Tuning a Nanobody Against Proteasome Chaperone 3

The surface that this nanobody covers on proteasome chaperone 3 of Cyberlindnera fabianii has a mixed character. One helical stretch presents methionine, leucines and a glutamine, while a nearby helix runs into a polar loop. All structures and binding effects described here are computed predictions, not experimental findings.

Target sequence: MSLNATKTITEVLQGREISVQSVDFADKHLLFVRVDGEADTTFDVKAPDANTMLQLQLGGQSAAEDFTCEKTCLIGQNTNLKLGIAVNQIAKVLYTNSESRNLVISISSKLFASPSSGNEFETLVDLLQLVKRVIT

Starting binder: EVQLVESGGGLVQAGESLRLSCAASGSTSSFAVYGWYRQPPGKQREGVAAIWRRGRKIYAESVKGRFAISKANAKNTVYLQMNSLRPEDTAVYYCKVLADFTDYWGQGTQVTVSS

In silico complex, binder last:
């Protein structure tokens, strides 16, 4: 496997084309979460320290429920709390299952644009399943 | 299904060494993380060391420099070399693997370090 492994999964979820792309470098992980080909917000996520990583690996502990990543918005506006929650959950999946490396994630705010019948929790659950598949 | 068999525990004197082994059934390509955890008497289980598929290792601060985690992919086995043992290292030591997003735990092996 090269230093830069790339995997992309695209599915239609809730009537929208959602694409998750993972690019795996030696020193960082890049994730792209696009809706209809677009992502508009980029966060830099700091890798957890060793104690936090070991706690995530214990499983079932309330620390995993309390996990909040340290992140900085690099592009776009960090005014959407739903994106922040999604990034925390994506980071939790990543760091539970992968080495502790910094994450740069570009994600579409359209994931949580509120059409009249949107189910934001269902969208997040489906998204996390795509993330799990792409990082394997 | 993944089954884990730990071995290598026992009673030792402070300052001595032990090597724990954990043999796992299944393909190494499905194991994202191997880990060693311990439960000291009367305390909660705590992390000791972990090694990822790509070989990165982490250690709890209390064991850094004294313990070493390694794996033998051909044998689906993870090891914990424990040097300069202290009475505070007395615990039941558990092996854990993460496979296909599921945690699997061993039964545990007792390590007792007398002063």
């Amino acid at each position: 496997m090269s230093l830069n492994a790339t995997k992309t999964i695209t599915e239609v979820l809730q009537g929208r084309e959602i694409s998750v792309q993972s690019v795996d470098f030696a020193d960082k992980h890049l994730l792209f979460v696009r809706v209809d080909g677009e992502a508009d917000t980029t966060f830099d996520v700091k890798a957890p320290d060793a104690n936090t990583m070991l706690q995530l690996q214990l499983g079932g502990q309330s620390a995993a429920e309390d996990f909040t990543c340290e992140k900085t918005c690099l592009i776009g506006q960090n005014t959407n709390l739903k994106l922040g929650i999604a990034v925390n959950q994506i980071a939790k999946v990543l760091y539970t299952n992968s080495e502790s490396r910094n994450l740069v994630i570009s994600i579409s705010s359209k994931l949580f644009a509120s059409p009249s019948s949107g189910n934001e929790f269902e969208t997040l659950v489906d998204l996390l399943q795509l993330v799990k598949r792409v990082i394997t | 299904e993944v089954q884990l068999v730990e071995s290598g525990g026992g009673l030792v004197q402070a300052g001595e060494s032990l090597r724990l082994s954990c043999a796992a059934s299944g393909s190494t390509s499905s194991f994202a993380v191997y880990g060693w955890y311990r439960q000291p008497p009367g305390k909660q289980r705590e992390g000791v060391a972990a090694i990822w598929r790509r070989g990165r290792k982490i250690y709890a601060e209390s064991v850094k420099g004294r313990f070493a985690i390694s794996k033998a992919n051909a044998k689906n086995t993870v090891y914990l070399q424990m040097n300069s043992l202290r009475p505070e290292d007395t615990a039941v030591y558990y092996c854990k693997v993460l496979a296909d997003f599921t945690d699997y735990w061993g039964q545990g092996t007792q390590v007792t370090v007398s002063s």

Residues are numbered sequentially along each chain, not by an antibody scheme. At the outset, the binder's framework residues Tyr37, Arg45 and Trp105 gather around target Leu58, while its Val33, Tyr37 and Lys96 meet target Gln57. Among its binding loops, CDR2 reaches both that helix and the target's Ser98 to Ser100 loop, and CDR3 extends to target Asn97 and Lys132. Each candidate is made from, and compared with, the best design so far, called the template. Mutations always refer to the binder.

1. With Trp52Ile and Leu98Pro, affinity will probably decrease sharply. In the template, Trp52 of CDR2 lies against target Met53, Ser98 and Glu99, and Leu98 of CDR3 against target Asn97. The candidate cannot be placed reliably on the target. Isoleucine removes a broad ring and proline restricts the backbone, so either could be responsible.

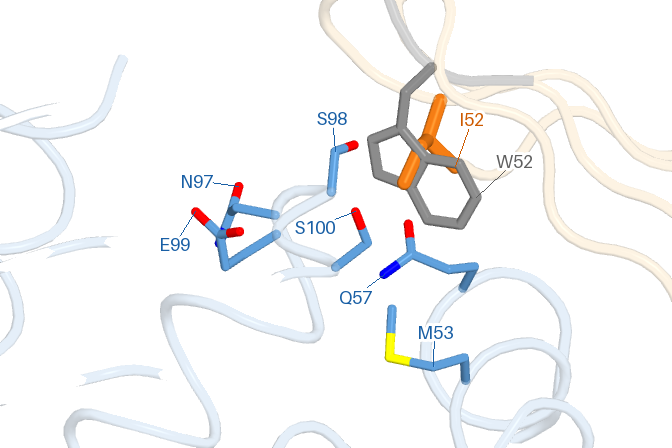
Trp52Ile near target Met53, Ser98 and Glu99, with the old side chain gray, the new one orange and target residues blue. These views use one predicted model apiece and draw its polar contacts as dashes; the description keeps to bonds found in a majority of the models.

2. Variant Trp52Tyr is predicted to be affinity-enhancing. Tyrosine keeps an aromatic ring against target Ser98 and Glu99 and adds packing and a hydrogen bond with target Gln57. It gives up target Met53 and a bond to the Ser98 backbone, while binder Lys96 loses one of its bonds to Gln57. A smaller ring with a polar tip may suit this polar patch better. The candidate becomes the template.

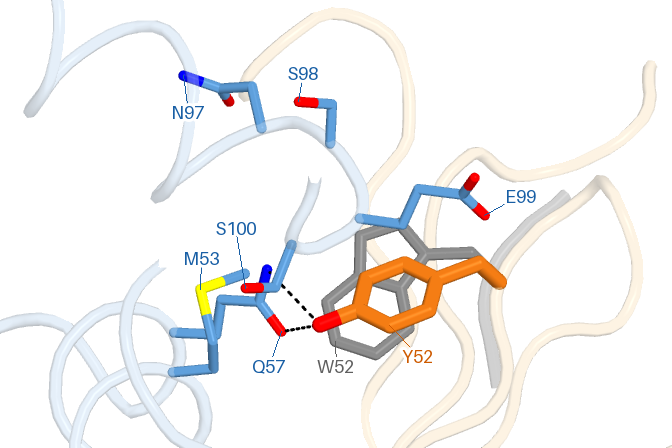
Trp52Tyr beside target Met53, Gln57, Ser98 and Glu99.

3. With Phe101Glu and Asp103Tyr, both in CDR3, the binder's modelled hold is essentially unchanged. Phenylalanine contacts target Asn97, Lys132 and Ile135, whereas glutamate retains only Lys132. The new tyrosine rests on target Gln57 and hydrogen-bonds to the backbone of target Thr96. Gains may offset losses, and the template is kept.

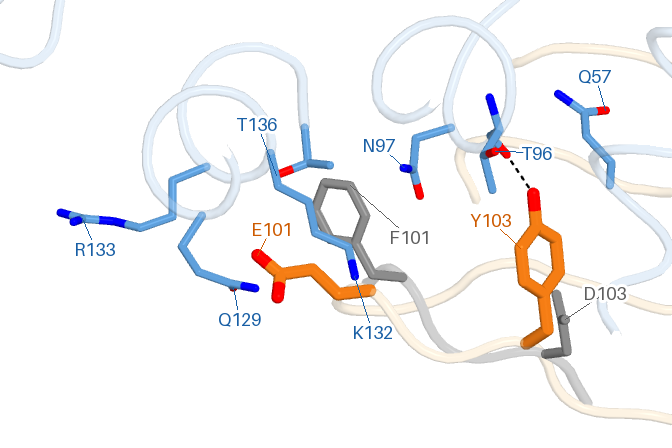
Phe101Glu and Asp103Tyr with target Gln57, Thr96, Asn97 and Lys132.

4. Assuming the binder acquires Tyr59Leu and Lys96Gln, the complex is expected to be much less stable. Tyr59 in CDR2 only grazes target Ala50 and Leu54, while Lys96 in CDR3 hydrogen-bonds to the backbone of target Gln57. No dependable binding geometry emerges for the candidate. Shorter, uncharged glutamine may replace lysine poorly, but the two effects cannot be separated.

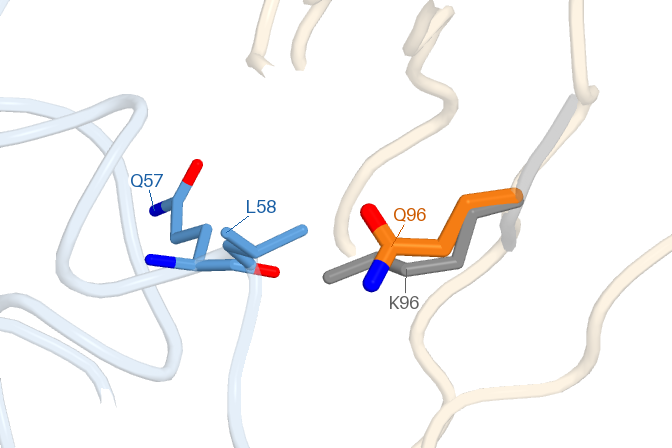
Lys96Gln overlaid on the template's pose, near target Gln57 and Leu58.

5. In the event of Val33Ser and Lys96Pro, predicted affinity falls steeply. Val33 of CDR1 supplies nonpolar packing against target Gln57, which small, polar serine is ill equipped to provide, and proline cannot donate the lysine's hydrogen bond. Both mutations plausibly weaken the grip on that glutamine, although the candidate's placement is uncertain.

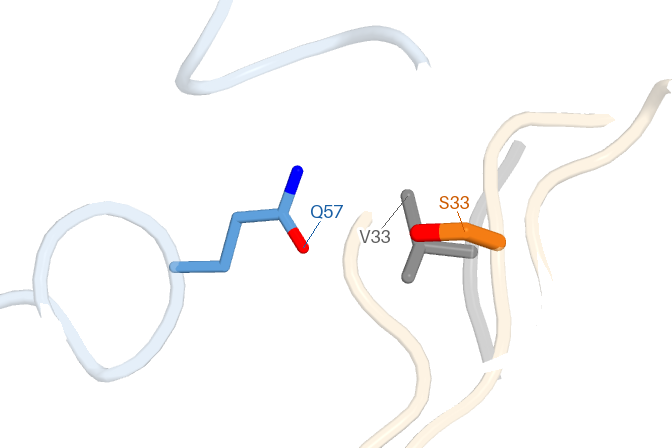
Val33Ser overlaid on the template's pose, beside target Gln57.

6. The variant carrying Ala50Ile and Phe101His is computed to be roughly affinity-preserving. In CDR2, isoleucine turns a glancing approach to target Leu54 and Gln57 into packing. Histidine keeps target Lys132, loses Ile135 and hydrogen-bonds to Asn97 and Thr136. Binder Tyr52, however, loses touch with target Gln57, perhaps cancelling these gains. Neither mutation is retained.

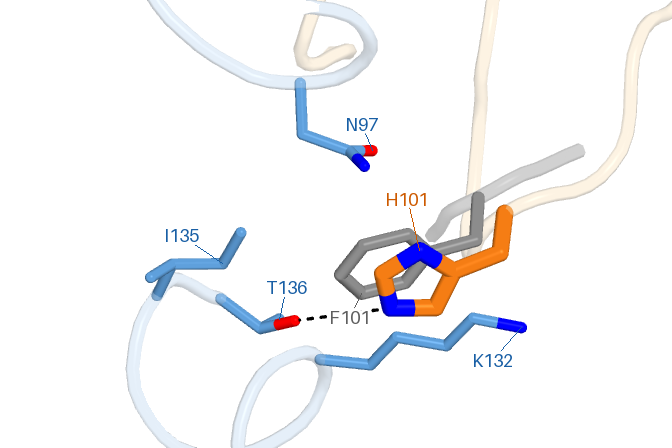
Phe101His among target Asn97, Lys132, Ile135 and Thr136.

7. With Lys96Ser, the predicted hold on the target loosens greatly. The candidate has no well-defined bound position, and this time a single mutation is responsible. Serine is probably too short to reach the backbone of target Gln57, and the lost charge may also matter. Removing the lysine could therefore be enough to explain candidates 4 and 5.

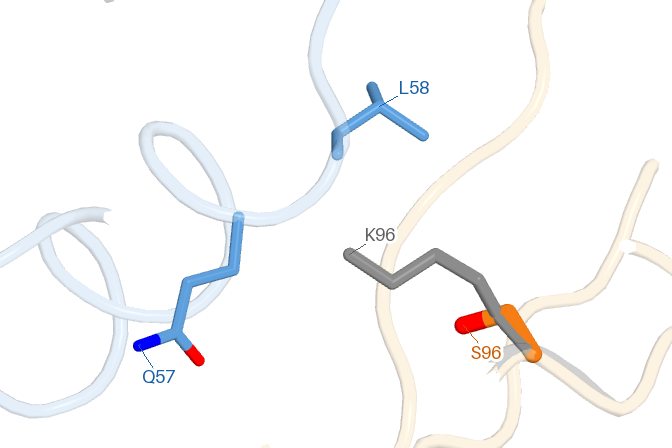
Lys96Ser overlaid on the template's pose, near target Gln57 and Leu58.

8. If the binder acquires Val33Ala and Tyr59Val, the modelled complex is far less stable. Alanine shortens a side chain that rests on target Gln57, and valine replaces the ring skirting target Ala50 and Leu54. The new contacts cannot be assigned reliably, nor the loss traced to one mutation.

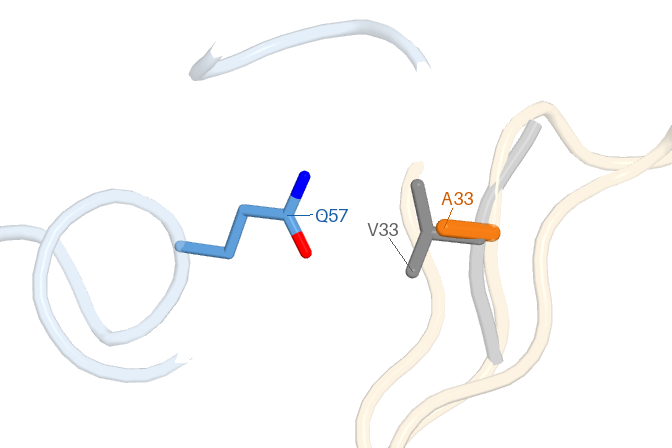
Val33Ala overlaid on the template's pose, beside target Gln57.

9. Given Ile58Pro and Tyr59His, affinity is expected to decrease markedly. Binder Ile58 makes hydrophobic contact with target Ala50 and Leu54, which its neighbour Tyr59 merely brushes. Proline might distort this part of CDR2, but the candidate's docking is unresolved and histidine may contribute too.

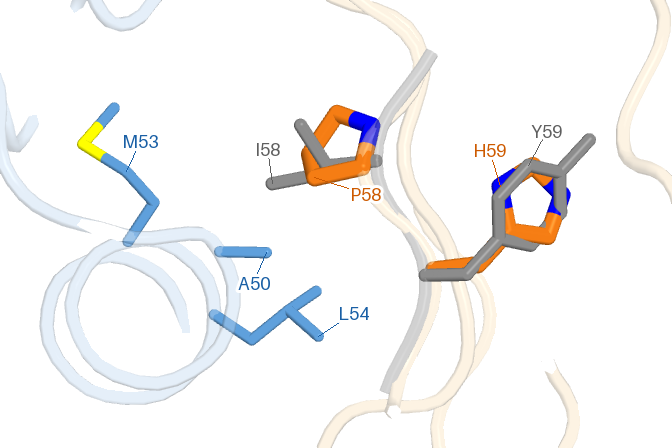
Ile58Pro and Tyr59His overlaid on the template's pose, with target Ala50, Met53 and Leu54.

10. Variant Tyr59Pro is predicted to be affinity-lowering. No trustworthy bound arrangement is found, and the tyrosine's faint contacts with target Ala50 and Leu54 do not explain the loss. One possibility is that Tyr59 supports the binder's local shape, which proline, lacking both an aromatic ring and a backbone NH, would disturb.

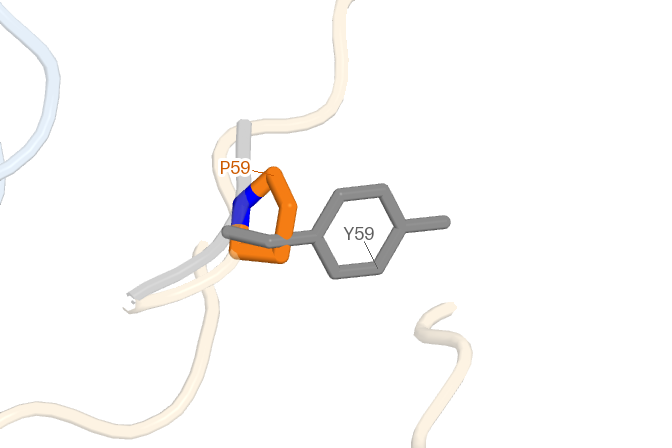
Tyr59Pro, with no target residue close enough to be drawn.

11. With Ala50Phe and Tyr59Phe, the computed hold loosens severely. Both original residues make only marginal contact with the target's helix, and the candidate's orientation is unclear. Position 59 loses just a hydroxyl, whereas position 50 gains a whole ring. Crowding near target Leu54 and Gln57 is plausible, but a role for the hydroxyl is not excluded.

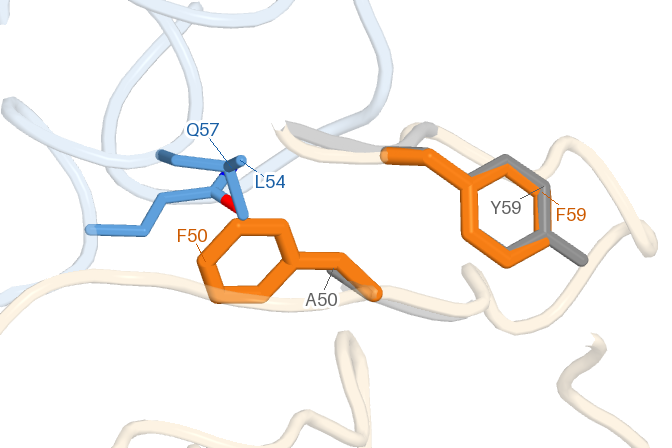
Ala50Phe and Tyr59Phe overlaid on the template's pose, near target Leu54 and Gln57.

12. Assuming the binder acquires Tyr52Leu and Leu98Phe, the complex is predicted to be about as stable as before. Leucine contacts target Met53 and Ser98 but gives up Gln57 and Glu99. Meanwhile, phenylalanine reaches target Thr96 as well as Asn97, and binder Lys96 regains its lost bond to target Gln57. These additions may compensate for the missing tyrosine. The template stands.

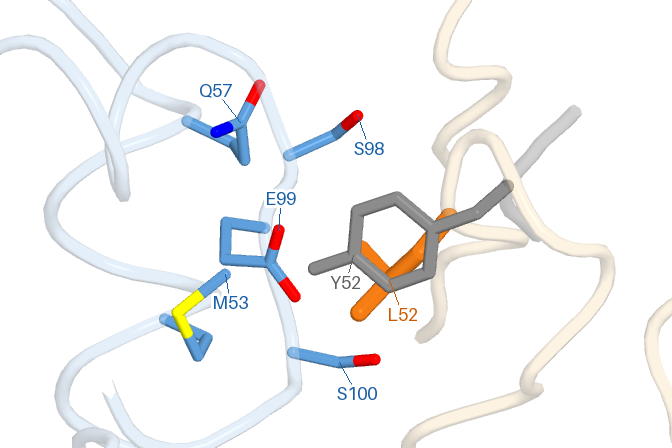
Tyr52Leu with target Met53, Gln57, Ser98 and Glu99.

13. In the event of Leu98Ile and Asp100Asn, predicted affinity increases greatly. Isoleucine, which branches closer to the backbone than leucine, keeps target Asn97 and adds Gln57. Asparagine just brushes target Thr136, where aspartate has no lasting contact. A better fit, removal of a negative charge from CDR3, or both may be at work, though the contact changes are small for such a gain. Both mutations enter the template.

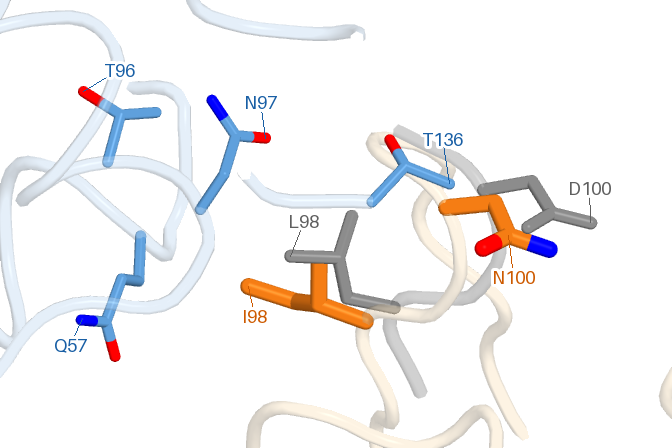
Leu98Ile and Asp100Asn near target Gln57, Thr96, Asn97 and Thr136.

14. The variant combining Arg54Gly and Asp103His is modelled as affinity-enhancing. Glycine in CDR2 sacrifices a salt bridge with target Asp24 but removes a positive charge beside target Arg101. Where aspartate only skims target Gln57, histidine lies against it and hydrogen-bonds to its backbone and to target Asn97. Elsewhere, binder Tyr37 and Glu61 gain contacts with target Leu54 and Asn51, respectively, while binder Arg56 loses its bond to target Ser100. Reduced repulsion and new bonding may both help, and the pair is carried forward.

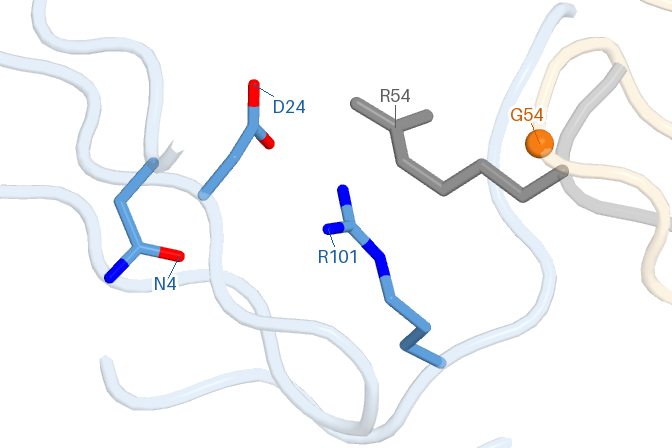
Arg54Gly with target Asn4, Asp24 and Arg101.

15. With Tyr52Met and Tyr59Leu, the binder's hold is expected to loosen drastically. Methionine touches target Gln57 and Ser100 but loses the tyrosine's hydrogen bond and its contacts with target Ser98 and Glu99. Binder position 59 remains peripheral. The visible losses are at position 52, yet every earlier candidate altering Tyr59 also fares poorly, so either mutation could matter.

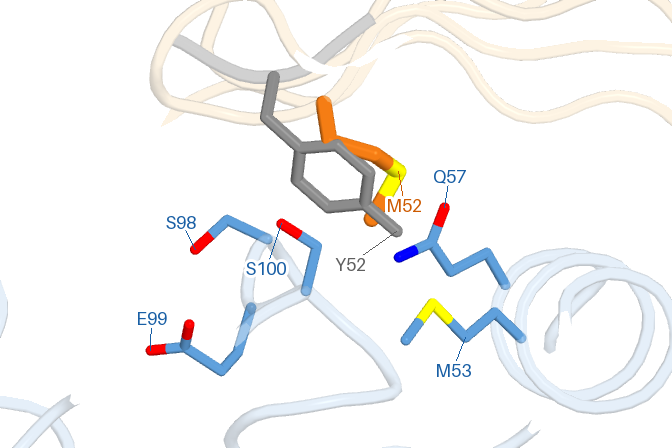
Tyr52Met beside target Gln57, Ser98, Glu99 and Ser100.

16. Should the binder acquire Phe31Asn and Ile58Ala, the computed stability of the complex stays much the same. Alanine keeps target Ala50 but no longer reaches Met53 or Leu54. In CDR1, asparagine hydrogen-bonds to the backbone of target Ile135, where phenylalanine has no consistent partner, and binder Arg53 gains a salt bridge with target Asp24. Polar gains may balance lost hydrophobic packing. The template is unchanged.

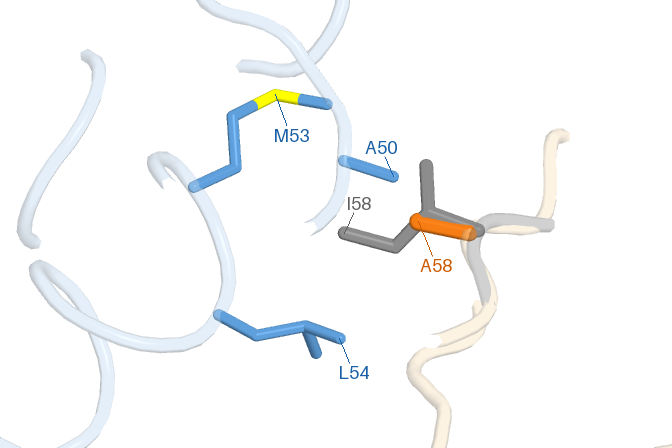
Ile58Ala near target Ala50, Met53 and Leu54.

17. In the event of Gly55Asp, affinity is predicted to stay put. Neither residue makes sustained contact with the target, which suggests that this CDR2 position has room for a charged side chain but offers it no partner. The mutation is not adopted.

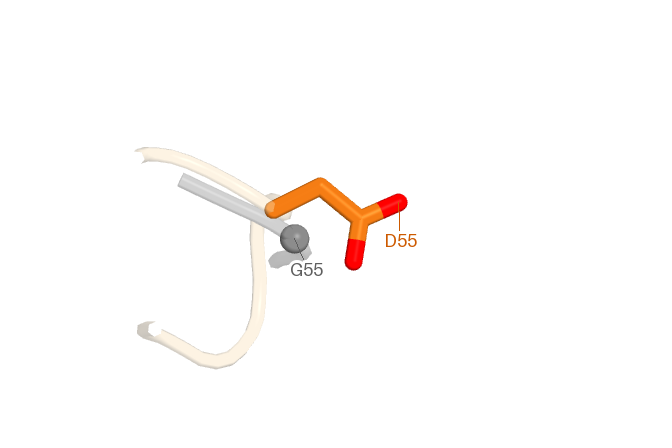
Gly55Asp, with no target residue near enough to be shown.

18. Variant Tyr52Pro is computed to be strongly affinity-lowering. Proline retains only target Ser100, losing the bond to Gln57 and the packing against Ser98 and Glu99. Binder Tyr37 and Glu61 also lose their recently gained contacts, and new ones elsewhere evidently do not compensate. Proline probably covers too little of the target's loop and may also bend CDR2.

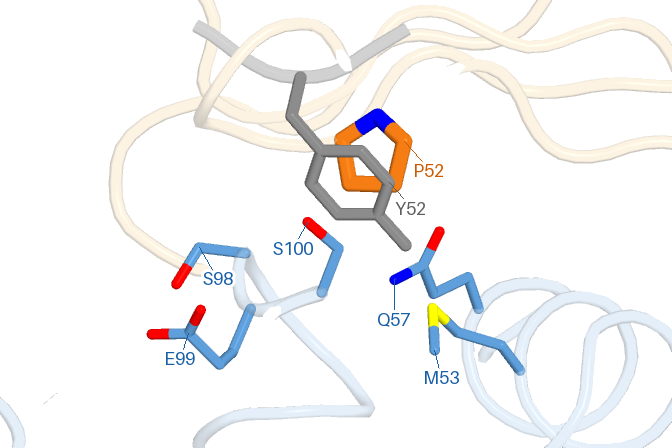
Tyr52Pro beside target Gln57, Ser98, Glu99 and Ser100.

The best design is candidate 14, which carries Trp52Tyr, Arg54Gly, Leu98Ile, Asp100Asn and Asp103His. It is predicted to bind far better than the starting nanobody, and its interface is modelled with confidence.

Final binder: EVQLVESGGGLVQAGESLRLSCAASGSTSSFAVYGWYRQPPGKQREGVAAIYRGGRKIYAESVKGRFAISKANAKNTVYLQMNSLRPEDTAVYYCKVIANFTHYWGQGTQVTVSS

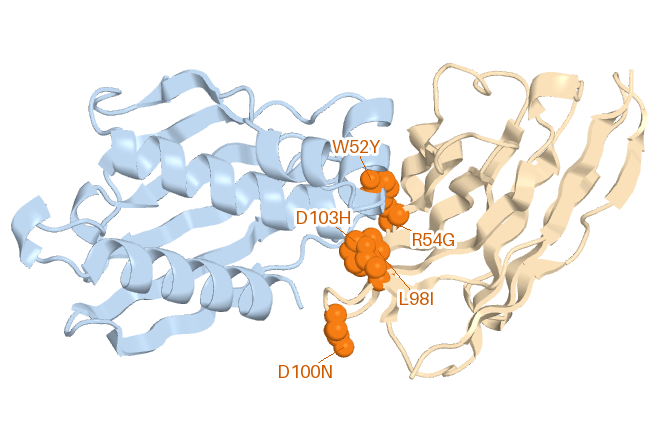
The whole final complex, with the target pale blue, the binder pale orange and side chains that differ from the start as orange spheres.

The predictions favor a binder that surrounds target Gln57 with both hydrogen bonds and packing. That means a long, charged donor at binder position 96, where lysine is never successfully replaced, and a sizeable side chain at 52 that also covers target Ser98. Tyrosine is preferred there, although leucine is tolerated alongside Leu98Phe. Binder Ile98 and His103 link target Gln57 with Asn97, and each is favored as part of a charge-removing pair, with Asn100 and Gly54 respectively. Around this centre, the binder's Tyr37, Arg45 and Trp105 cover target Leu58, though they are not varied, while its positions 58 and 101 accept other side chains in candidates that gain contacts elsewhere.

The predictions argue against shortening binder Lys96 and against proline at 52 or 59. Smaller residues at 33, phenylalanine at 50 and proline at 58 or 98 are also suspect, though seen only in pairs. Binder Tyr59 is best left in place: it scarcely meets the target, yet every candidate that changes it is predicted to bind less well.